Interviewer: The target is a bacterial ribosomal subunit interface protein: MNIIVSTDHNIEGSAELNTYIESSLSENFERFKGALTRIEVHISDKNGKKAGGSDKHCLLEARVANHQPIVVSHDAETVYKAIDTASDKLLRALDNMAGKMTNHTSPKDLYVEEPSELDEDDI

The starting nanobody is: EVQLVESGGGLVQPGGSLRLSCVGSGRTFSSYSVGWYRQAPGQEPEFLARIYKFGVTEYADSVKGRFTISRDLAKSTVYLQMDYLKPEDTAVYYCNADSAYYRDDAWGQGTQVTVSS

Co-folded model of the target and the binder:
């Protein structure tokens, strides 16, 4: 699987950051490498604001064989936190796709959308 | 859900050292980022340090160079080594384990650290 890292010009890029992203994502998603062809990572600073807010943005796009792409994102105060949380969201989405039949303790009808505390998506 | 237990707090003289431990029940500590916070009476919790699941660490400026976060994944334990302690470090210290994968944001009960002569 290929990992492609893109950082915004507002982000202080470094060899250490790129190495961390590539190694952490490779390890985190190793068990999906038969299905994942590519993960695209986009890191940005929202307008370079200096206020102590959640201004670092991480977007992950996973290309999955015979499946539509999976896109997750997260805003955080630091790049590491944004990457960490976005990676967790993607990992959960991939596990749900691969093994969503494991929760037989839920007697509800199958519904198209389930609530998530990971990200209050507007989609 | 992960459950966390802090230990290692106590009374220490200024300039002294303590090592706090945060033990998680559940052997998947490698799936969590774990951080340390402290709260003095009447104040908001203060972030101190965090270790992310692939080993990078982050520190608040107020403790950088004095505090060191580390972990032993085999023991499901995260440590906070606190050196050159000051009376201003007196607080209840909490660990936090966070995973967006498990939708889990767990806190320990806290351990008291008192720095006084």
């Amino acid at each position: 699987m290929n990992i492609i890292v893109s950082t915004d010009h507002n982000i202080e890029g470094s060899a250490e950051l790129n190495t961390y992203i590539e190694s952490s994502l490779s390890e985190n998603f190793e068990r999906f490498k038969g299905a994942l062809t590519r993960i695209e990572v986009h890191i940005s600073d929202k307008n370079g604001k200096k206020a102590g807010g959640s201004d670092k943005h991480c977007l992950l796009e996973a290309r999955v064989a015979n499946h539509q792409p999976i896109v997750v994102s997260h805003d955080a105060e630091t790049v590491y936190k944004a990457i960490d949380t976005a990676s967790d969201k993607l990992l959960r989405a991939l596990d749900n796709m691969a093994g969503k039949m494991t929760n037989h303790t839920s007697p509800k009808d199958l519904y198209v959308e389930e609530p998530s505390e990971l990200d209050e998506d507007d989609i | 859900e992960v459950q966390l237990v802090e230990s290692g707090g106590g009374l220490v003289q200024p300039g002294g050292s303590l090592r706090l431990s945060c033990v998680g029940s559940g052997r998947t500590f490698s799936s969590y980022s774990v951080g340390w916070y402290r709260q003095a009476p009447g104040q908001e919790p203060e972030f101190l340090a965090r270790i992310y699941k692939f080993g990078v660490t982050e520190y608040a400026d107020s403790v950088k160079g004095r505090f060191t976060i580390s972990r032993d994944l085999a023991k499901s334990t995260v440590y906070l080594q606190m050196d050159y302690l000051k009376p201003e470090d007196t607080a209840v210290y909490y660990c936090n384990a966070d995973s967006a994968y498990y939708r889990d944001d767990a806190w320990g009960q806290g351990t008291q650290v008192t720095v006084s002569s």

Designer: Every structure and effect on binding here comes from computation, not experiment.

Interviewer: The first round is K53Y, numbering sequentially along the chain. The binder's Lys53, in CDR2, forms a salt bridge with target Asp88. Is the variant a stronger binder?

Designer: No, it is predicted to be far weaker, with no reliable binding pose. Tyrosine lacks the positive charge that probably anchors this loop to the acidic helix.

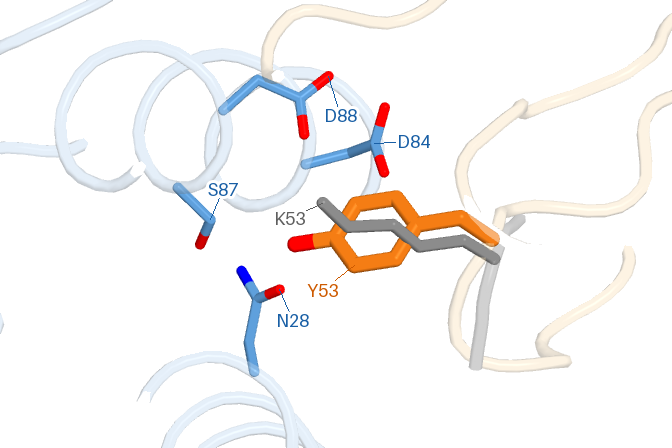
K53Y overlaid on the parent's pose near target Asp84 and Asp88, with the old side chain gray, the new one orange and target residues blue. The close-ups each come from a single predicted structure, whose polar contacts are dashed; the description keeps to bonds found in a majority of the models.

Interviewer: Next is Y101F, in CDR3. Tyr101 rests against target Asp88, Leu91, Arg92 and Asp95, hydrogen bonding to Asp95 and, through its backbone, to Arg92. Is this version better than the parent sequence?

Designer: No, it models as a much poorer binder and finds no convincing placement. Only the hydroxyl is removed, which suggests that the bond to Asp95 matters greatly.

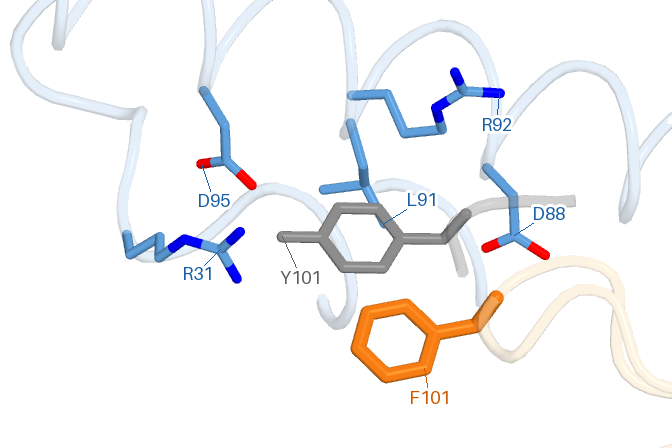
Y101F beside target Asp88, Leu91, Arg92 and Asp95.

Interviewer: Y101M with R103Y changes that tyrosine and the binder's Arg103, which lies against target Arg92 despite their like charges and bonds to the backbone of target Pro115. Would ordering this give me a better binder?

Designer: No, a far worse one is expected, and its pose is uncertain. Methionine cannot replace the tyrosine hydroxyl, though either substitution could contribute.

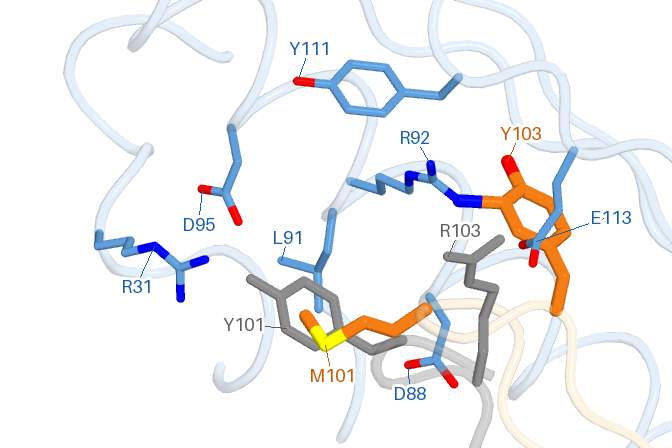
Y101M and R103Y with target Arg92, Asp95, Tyr111 and Glu113.

Interviewer: A100R comes with Y101I, again replacing the tyrosine beside target Asp95. The binder's Ala100 touches target Asp88 and bonds to it through its backbone. Plainly, does the pair help or harm?

Designer: It harms predicted binding badly, leaving no dependable pose. Arginine might seem suited to an acidic neighbor, but any benefit could be masked by losing the tyrosine.

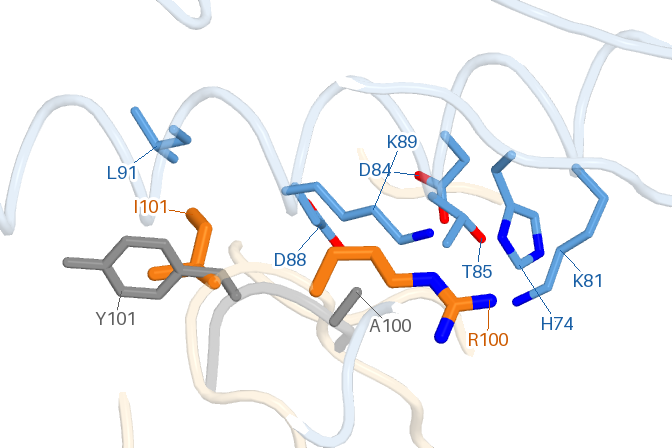
A100R and Y101I overlaid on the parent's pose near target Asp84, Asp88 and Leu91.

Interviewer: In CDR2, Phe54 contacts target Ser24, Glu27 and Asn28, while Val56 contacts target Tyr20 and Tyr80. Would swapping to F54I with V56A improve our hit?

Designer: No, it is a lateral change in the predictions, so the parent sequence stays. Ile54 meets Tyr20 and Ser24, Ala56 keeps only Tyr20, and the binder's Lys53 gains a salt bridge to target Asp84. Gains and losses may cancel, and the ring at 54 seems dispensable.

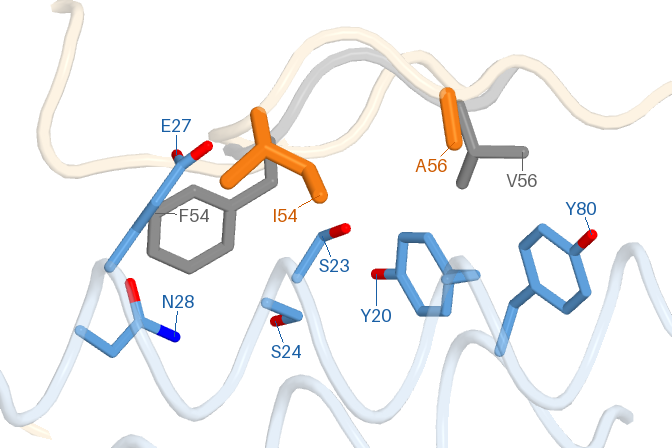
F54I and V56A among target Tyr20, Ser24, Glu27, Asn28 and Tyr80.

Interviewer: K53L with R103G replaces the lysine paired with target Asp88 and the arginine against target Arg92. Does affinity improve?

Designer: No, computed affinity drops sharply, and no trustworthy pose emerges. Losing the charge at 53 is a plausible cause, as with tyrosine, but glycine may also loosen CDR3.

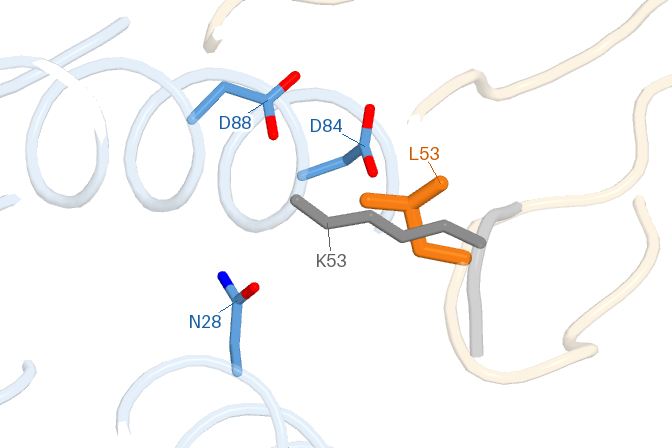
K53L overlaid on the parent's pose near target Asn28, Asp84 and Asp88.

Interviewer: Y101I with R103G changes both binder residues that lean on target Arg92. Is that stronger than the parent sequence?

Designer: No, much weaker in the model, which cannot place it with confidence. Removing both a ring and a long side chain probably leaves CDR3 little to grip with.

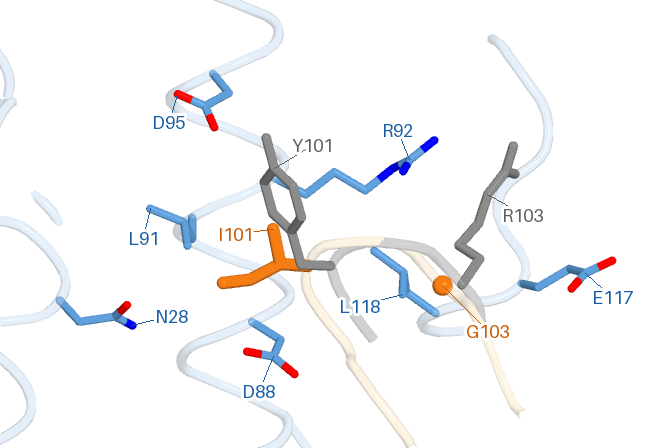
Y101I and R103G overlaid on the parent's pose near target Leu91, Arg92 and Asp95.

Interviewer: What about Y101M with R103Q, at those same positions beside target Arg92 and Asp95? Is that the better binder?

Designer: No, it is predicted to be far poorer, again without a settled pose. Glutamine removes the like-charge pairing, but that does not appear to compensate for the missing tyrosine.

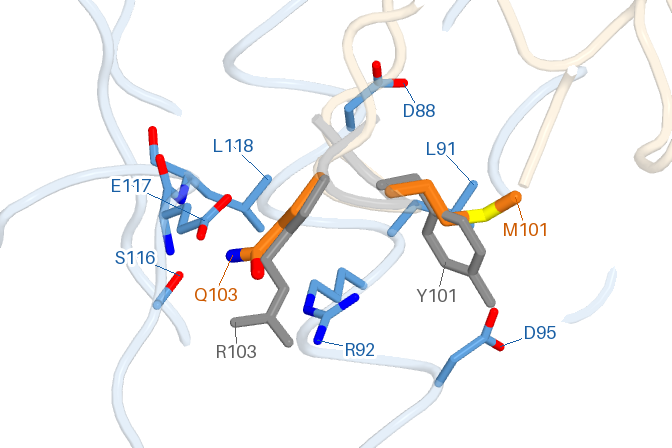
Y101M and R103Q overlaid on the parent's pose near target Leu91, Arg92 and Asp95.

Interviewer: F54Q replaces the binder's ring against target Ser24, Glu27 and Asn28. Would ordering it get me a better binder?

Designer: Yes, a better one is predicted, and it becomes the parent sequence. Gln54 keeps touching Ser24 and hydrogen bonds to Asn28, so an amide probably suits this polar patch. The binder's Lys53 also reaches target Asp84, although that bridge appeared with F54I and V56A without a net gain.

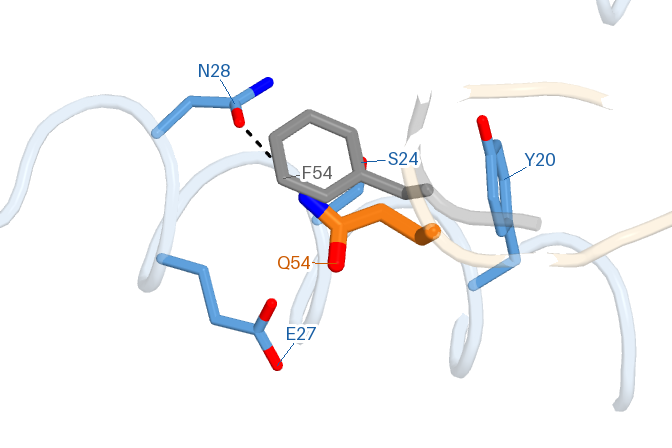
F54Q beside target Tyr20, Ser24, Glu27 and Asn28.

Interviewer: Now E58L with Y102H. The binder's Glu58 hydrogen bonds to target Thr78 and touches Thr78 and Tyr80, while its Tyr102 has no consistent target contact. Help or harm?

Designer: Considerable harm to modelled binding, with no credible pose. Leucine cannot make the bond to Thr78, which may explain it, though Tyr102 could be supporting the shape of CDR3.

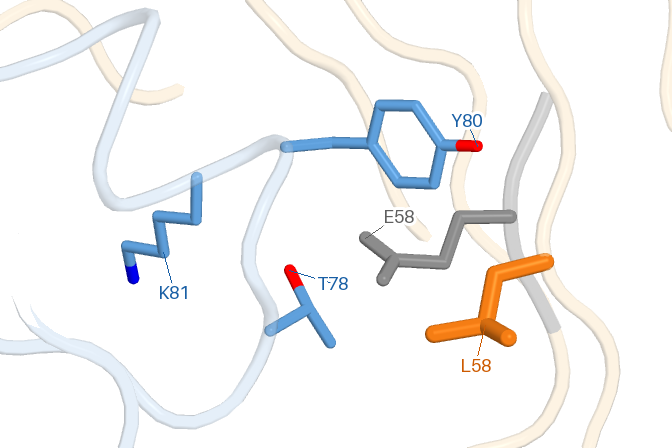
E58L near target Thr78, Tyr80 and Lys81.

Interviewer: Y52L comes with Y101S. The binder's Tyr52 sits against target Tyr80, Lys81 and Asp84 and bonds to the Lys81 backbone, while Tyr101 spans target Asp88 to Asp95. Would this swap improve our hit?

Designer: No, the prediction is a major setback, with the pose unresolved. Serine has a hydroxyl but is probably too short to stand in for Tyr101. The leucine's share cannot be separated.

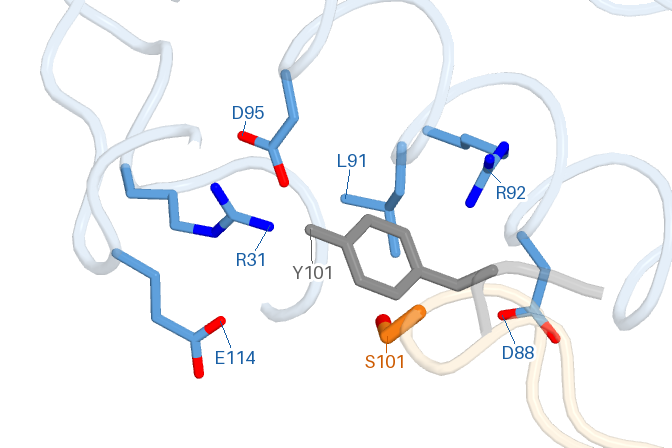
Y101S overlaid on the parent's pose near target Asp88, Leu91, Arg92 and Asp95.

Interviewer: R50F replaces a CDR2 arginine that rests against target Lys81, another positive residue. Does that improve affinity?

Designer: No, predicted affinity falls steeply, and the binder has no clear placement. The contacts don't explain why, but like charges side by side are not necessarily a flaw to remove.

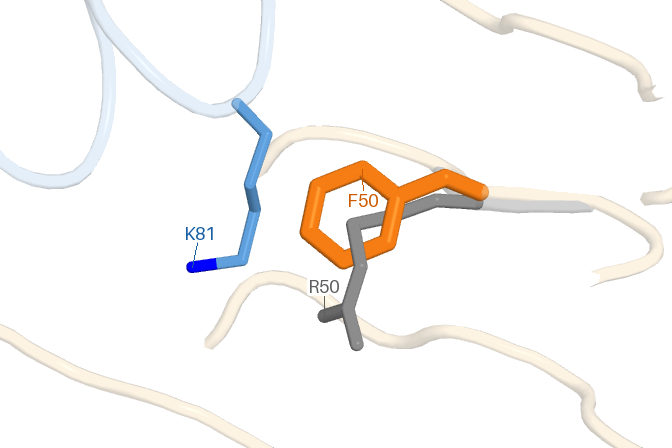
R50F overlaid on the parent's pose beside target Lys81.

Interviewer: Next, Y52L with V56F. The binder's Tyr52 contacts target Tyr80, Lys81 and Asp84, and its Val56 touches target Tyr20 and Tyr80. Is this variant stronger?

Designer: Yes, it is computed to be stronger, and both substitutions enter the parent sequence. Leu52 keeps those neighbors but loses the bond to the Lys81 backbone, and the binder's Glu58 leaves Tyr80. Phe56 meets the same tyrosines as valine, plausibly with a broader aromatic surface, though the gain belongs to the pair.

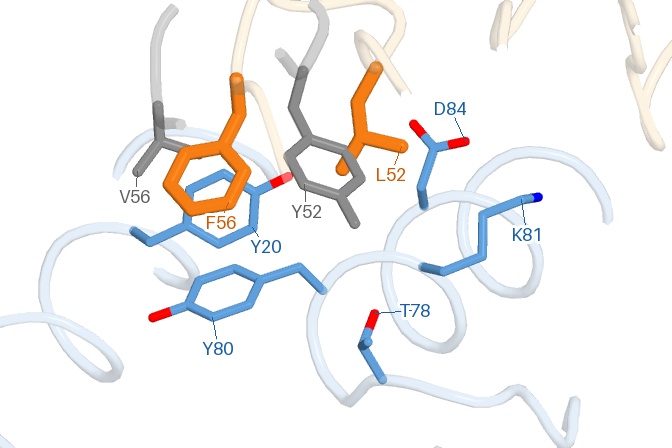
Y52L and V56F among target Tyr20, Tyr80, Lys81 and Asp84.

Interviewer: Y101I now comes alone, replacing the tyrosine that bonds to target Arg92 and Asp95. Is this version better than the updated parent sequence?

Designer: No, a much poorer binder is expected. Ile101 still touches Asp88 and Leu91 but loses Arg92 and Asp95, and the binder's Lys53 loses its bridge to target Asp84. Together with Y101F, this suggests that hydrophobic bulk is insufficient without tyrosine's reach and hydroxyl.

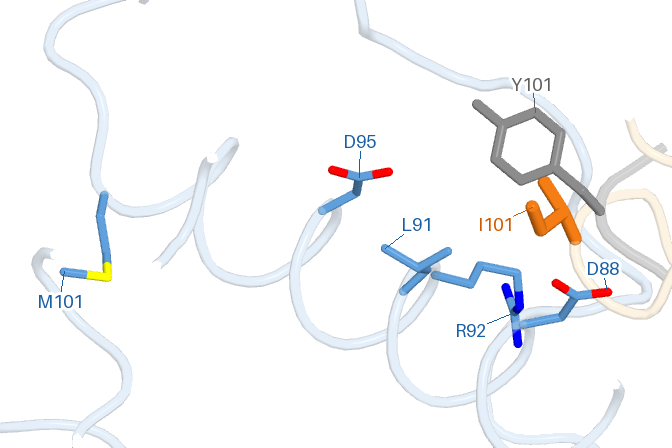
Y101I beside target Asp88, Leu91, Arg92 and Asp95.

Interviewer: L52Y with S99N restores the binder's tyrosine where leucine touches target Tyr80, Lys81 and Asp84, and replaces a CDR3 serine that only grazes target Asp88. Would ordering this give me a better binder?

Designer: Yes, the predictions favor it, and it becomes the parent sequence. Tyr52 regains its bond to the Lys81 backbone, while Asn99 still only brushes Asp88. The binder's Ser33 now bonds to target Asp84, and its Tyr37 touches and bonds to target Glu77. Meanwhile, binder Asp98 loses its salt bridge to Lys81, and Ala100 and Tyr101 stop packing against Asp88. The added hydrogen bonds may outweigh those losses, but neither substitution can take sole credit.

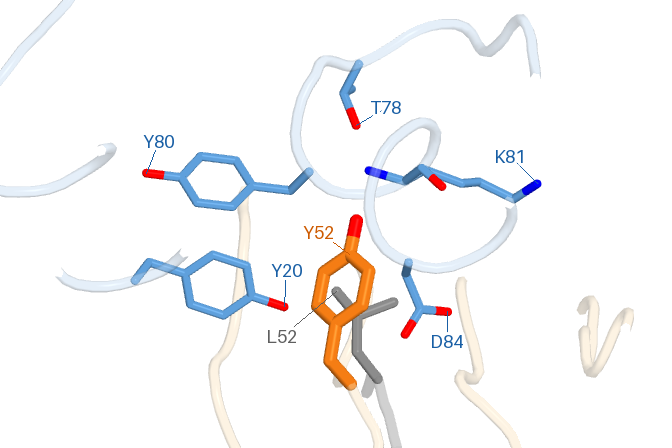
L52Y near target Tyr80, Lys81 and Asp84.

Interviewer: Consider R50K with D98Y. The binder's Arg50 lies against target Lys81, and its Asp98 bonds to target Thr85, close to the like-charged Asp84 and Asp88. Does the pair help or harm?

Designer: It does heavy harm to predicted binding, and no reliable pose remains. Lysine keeps the charge but lacks arginine's flat, hydrogen-bonding tip, while tyrosine may be too bulky beside Thr85. Either could be responsible.

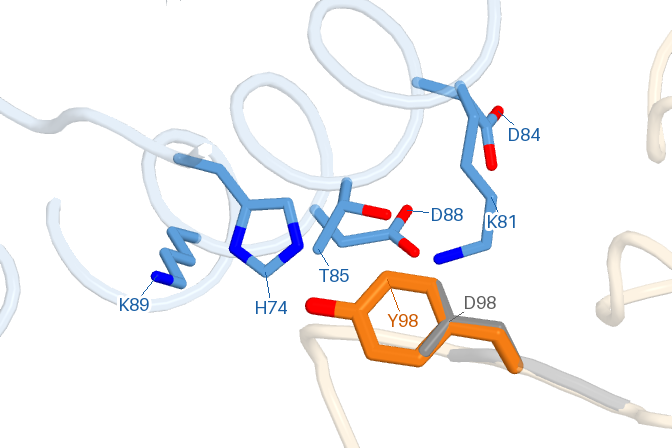
D98Y overlaid on the parent's pose near target Lys81, Asp84, Thr85 and Asp88.

Interviewer: Which design is best overall?

Designer: The one carrying F54Q, V56F and S99N, which has a confidently modelled interface and is predicted to bind far better than the start: EVQLVESGGGLVQPGGSLRLSCVGSGRTFSSYSVGWYRQAPGQEPEFLARIYKQGFTEYADSVKGRFTISRDLAKSTVYLQMDYLKPEDTAVYYCNADNAYYRDDAWGQGTQVTVSS

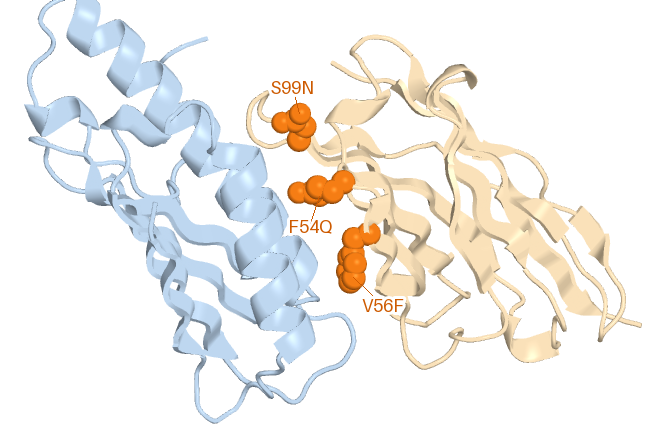
The whole final complex, with the target pale blue, the binder pale orange and side chains that differ from the start as orange spheres.

Interviewer: What does this target want from a binder?

Designer: The predictions favor tyrosine at binder position 101, lying along target Leu91 and Arg92 and bonding to Asp95, and a positive side chain at 53 to pair with target Asp84 and Asp88. They also favor keeping Arg50 against target Lys81.

With less certainty, because these changed in pairs, they favor Phe56 against target Tyr20 and Tyr80, Tyr52 bonding to the target's Lys81 backbone, and Glu58 bonding to target Thr78. Glutamine is preferred to phenylalanine at 54, although it has no steady contact in the final model. The binder's Ser33, Tyr37, Phe47 and Ala100 backbone add supporting contacts.

The main thing to avoid is trading polar anchors for purely hydrophobic side chains. Nor should like-charge neighbors be removed automatically: every variant altering binder Arg50, Asp98 or Arg103 is predicted to bind far worse, though only Arg50 is changed on its own.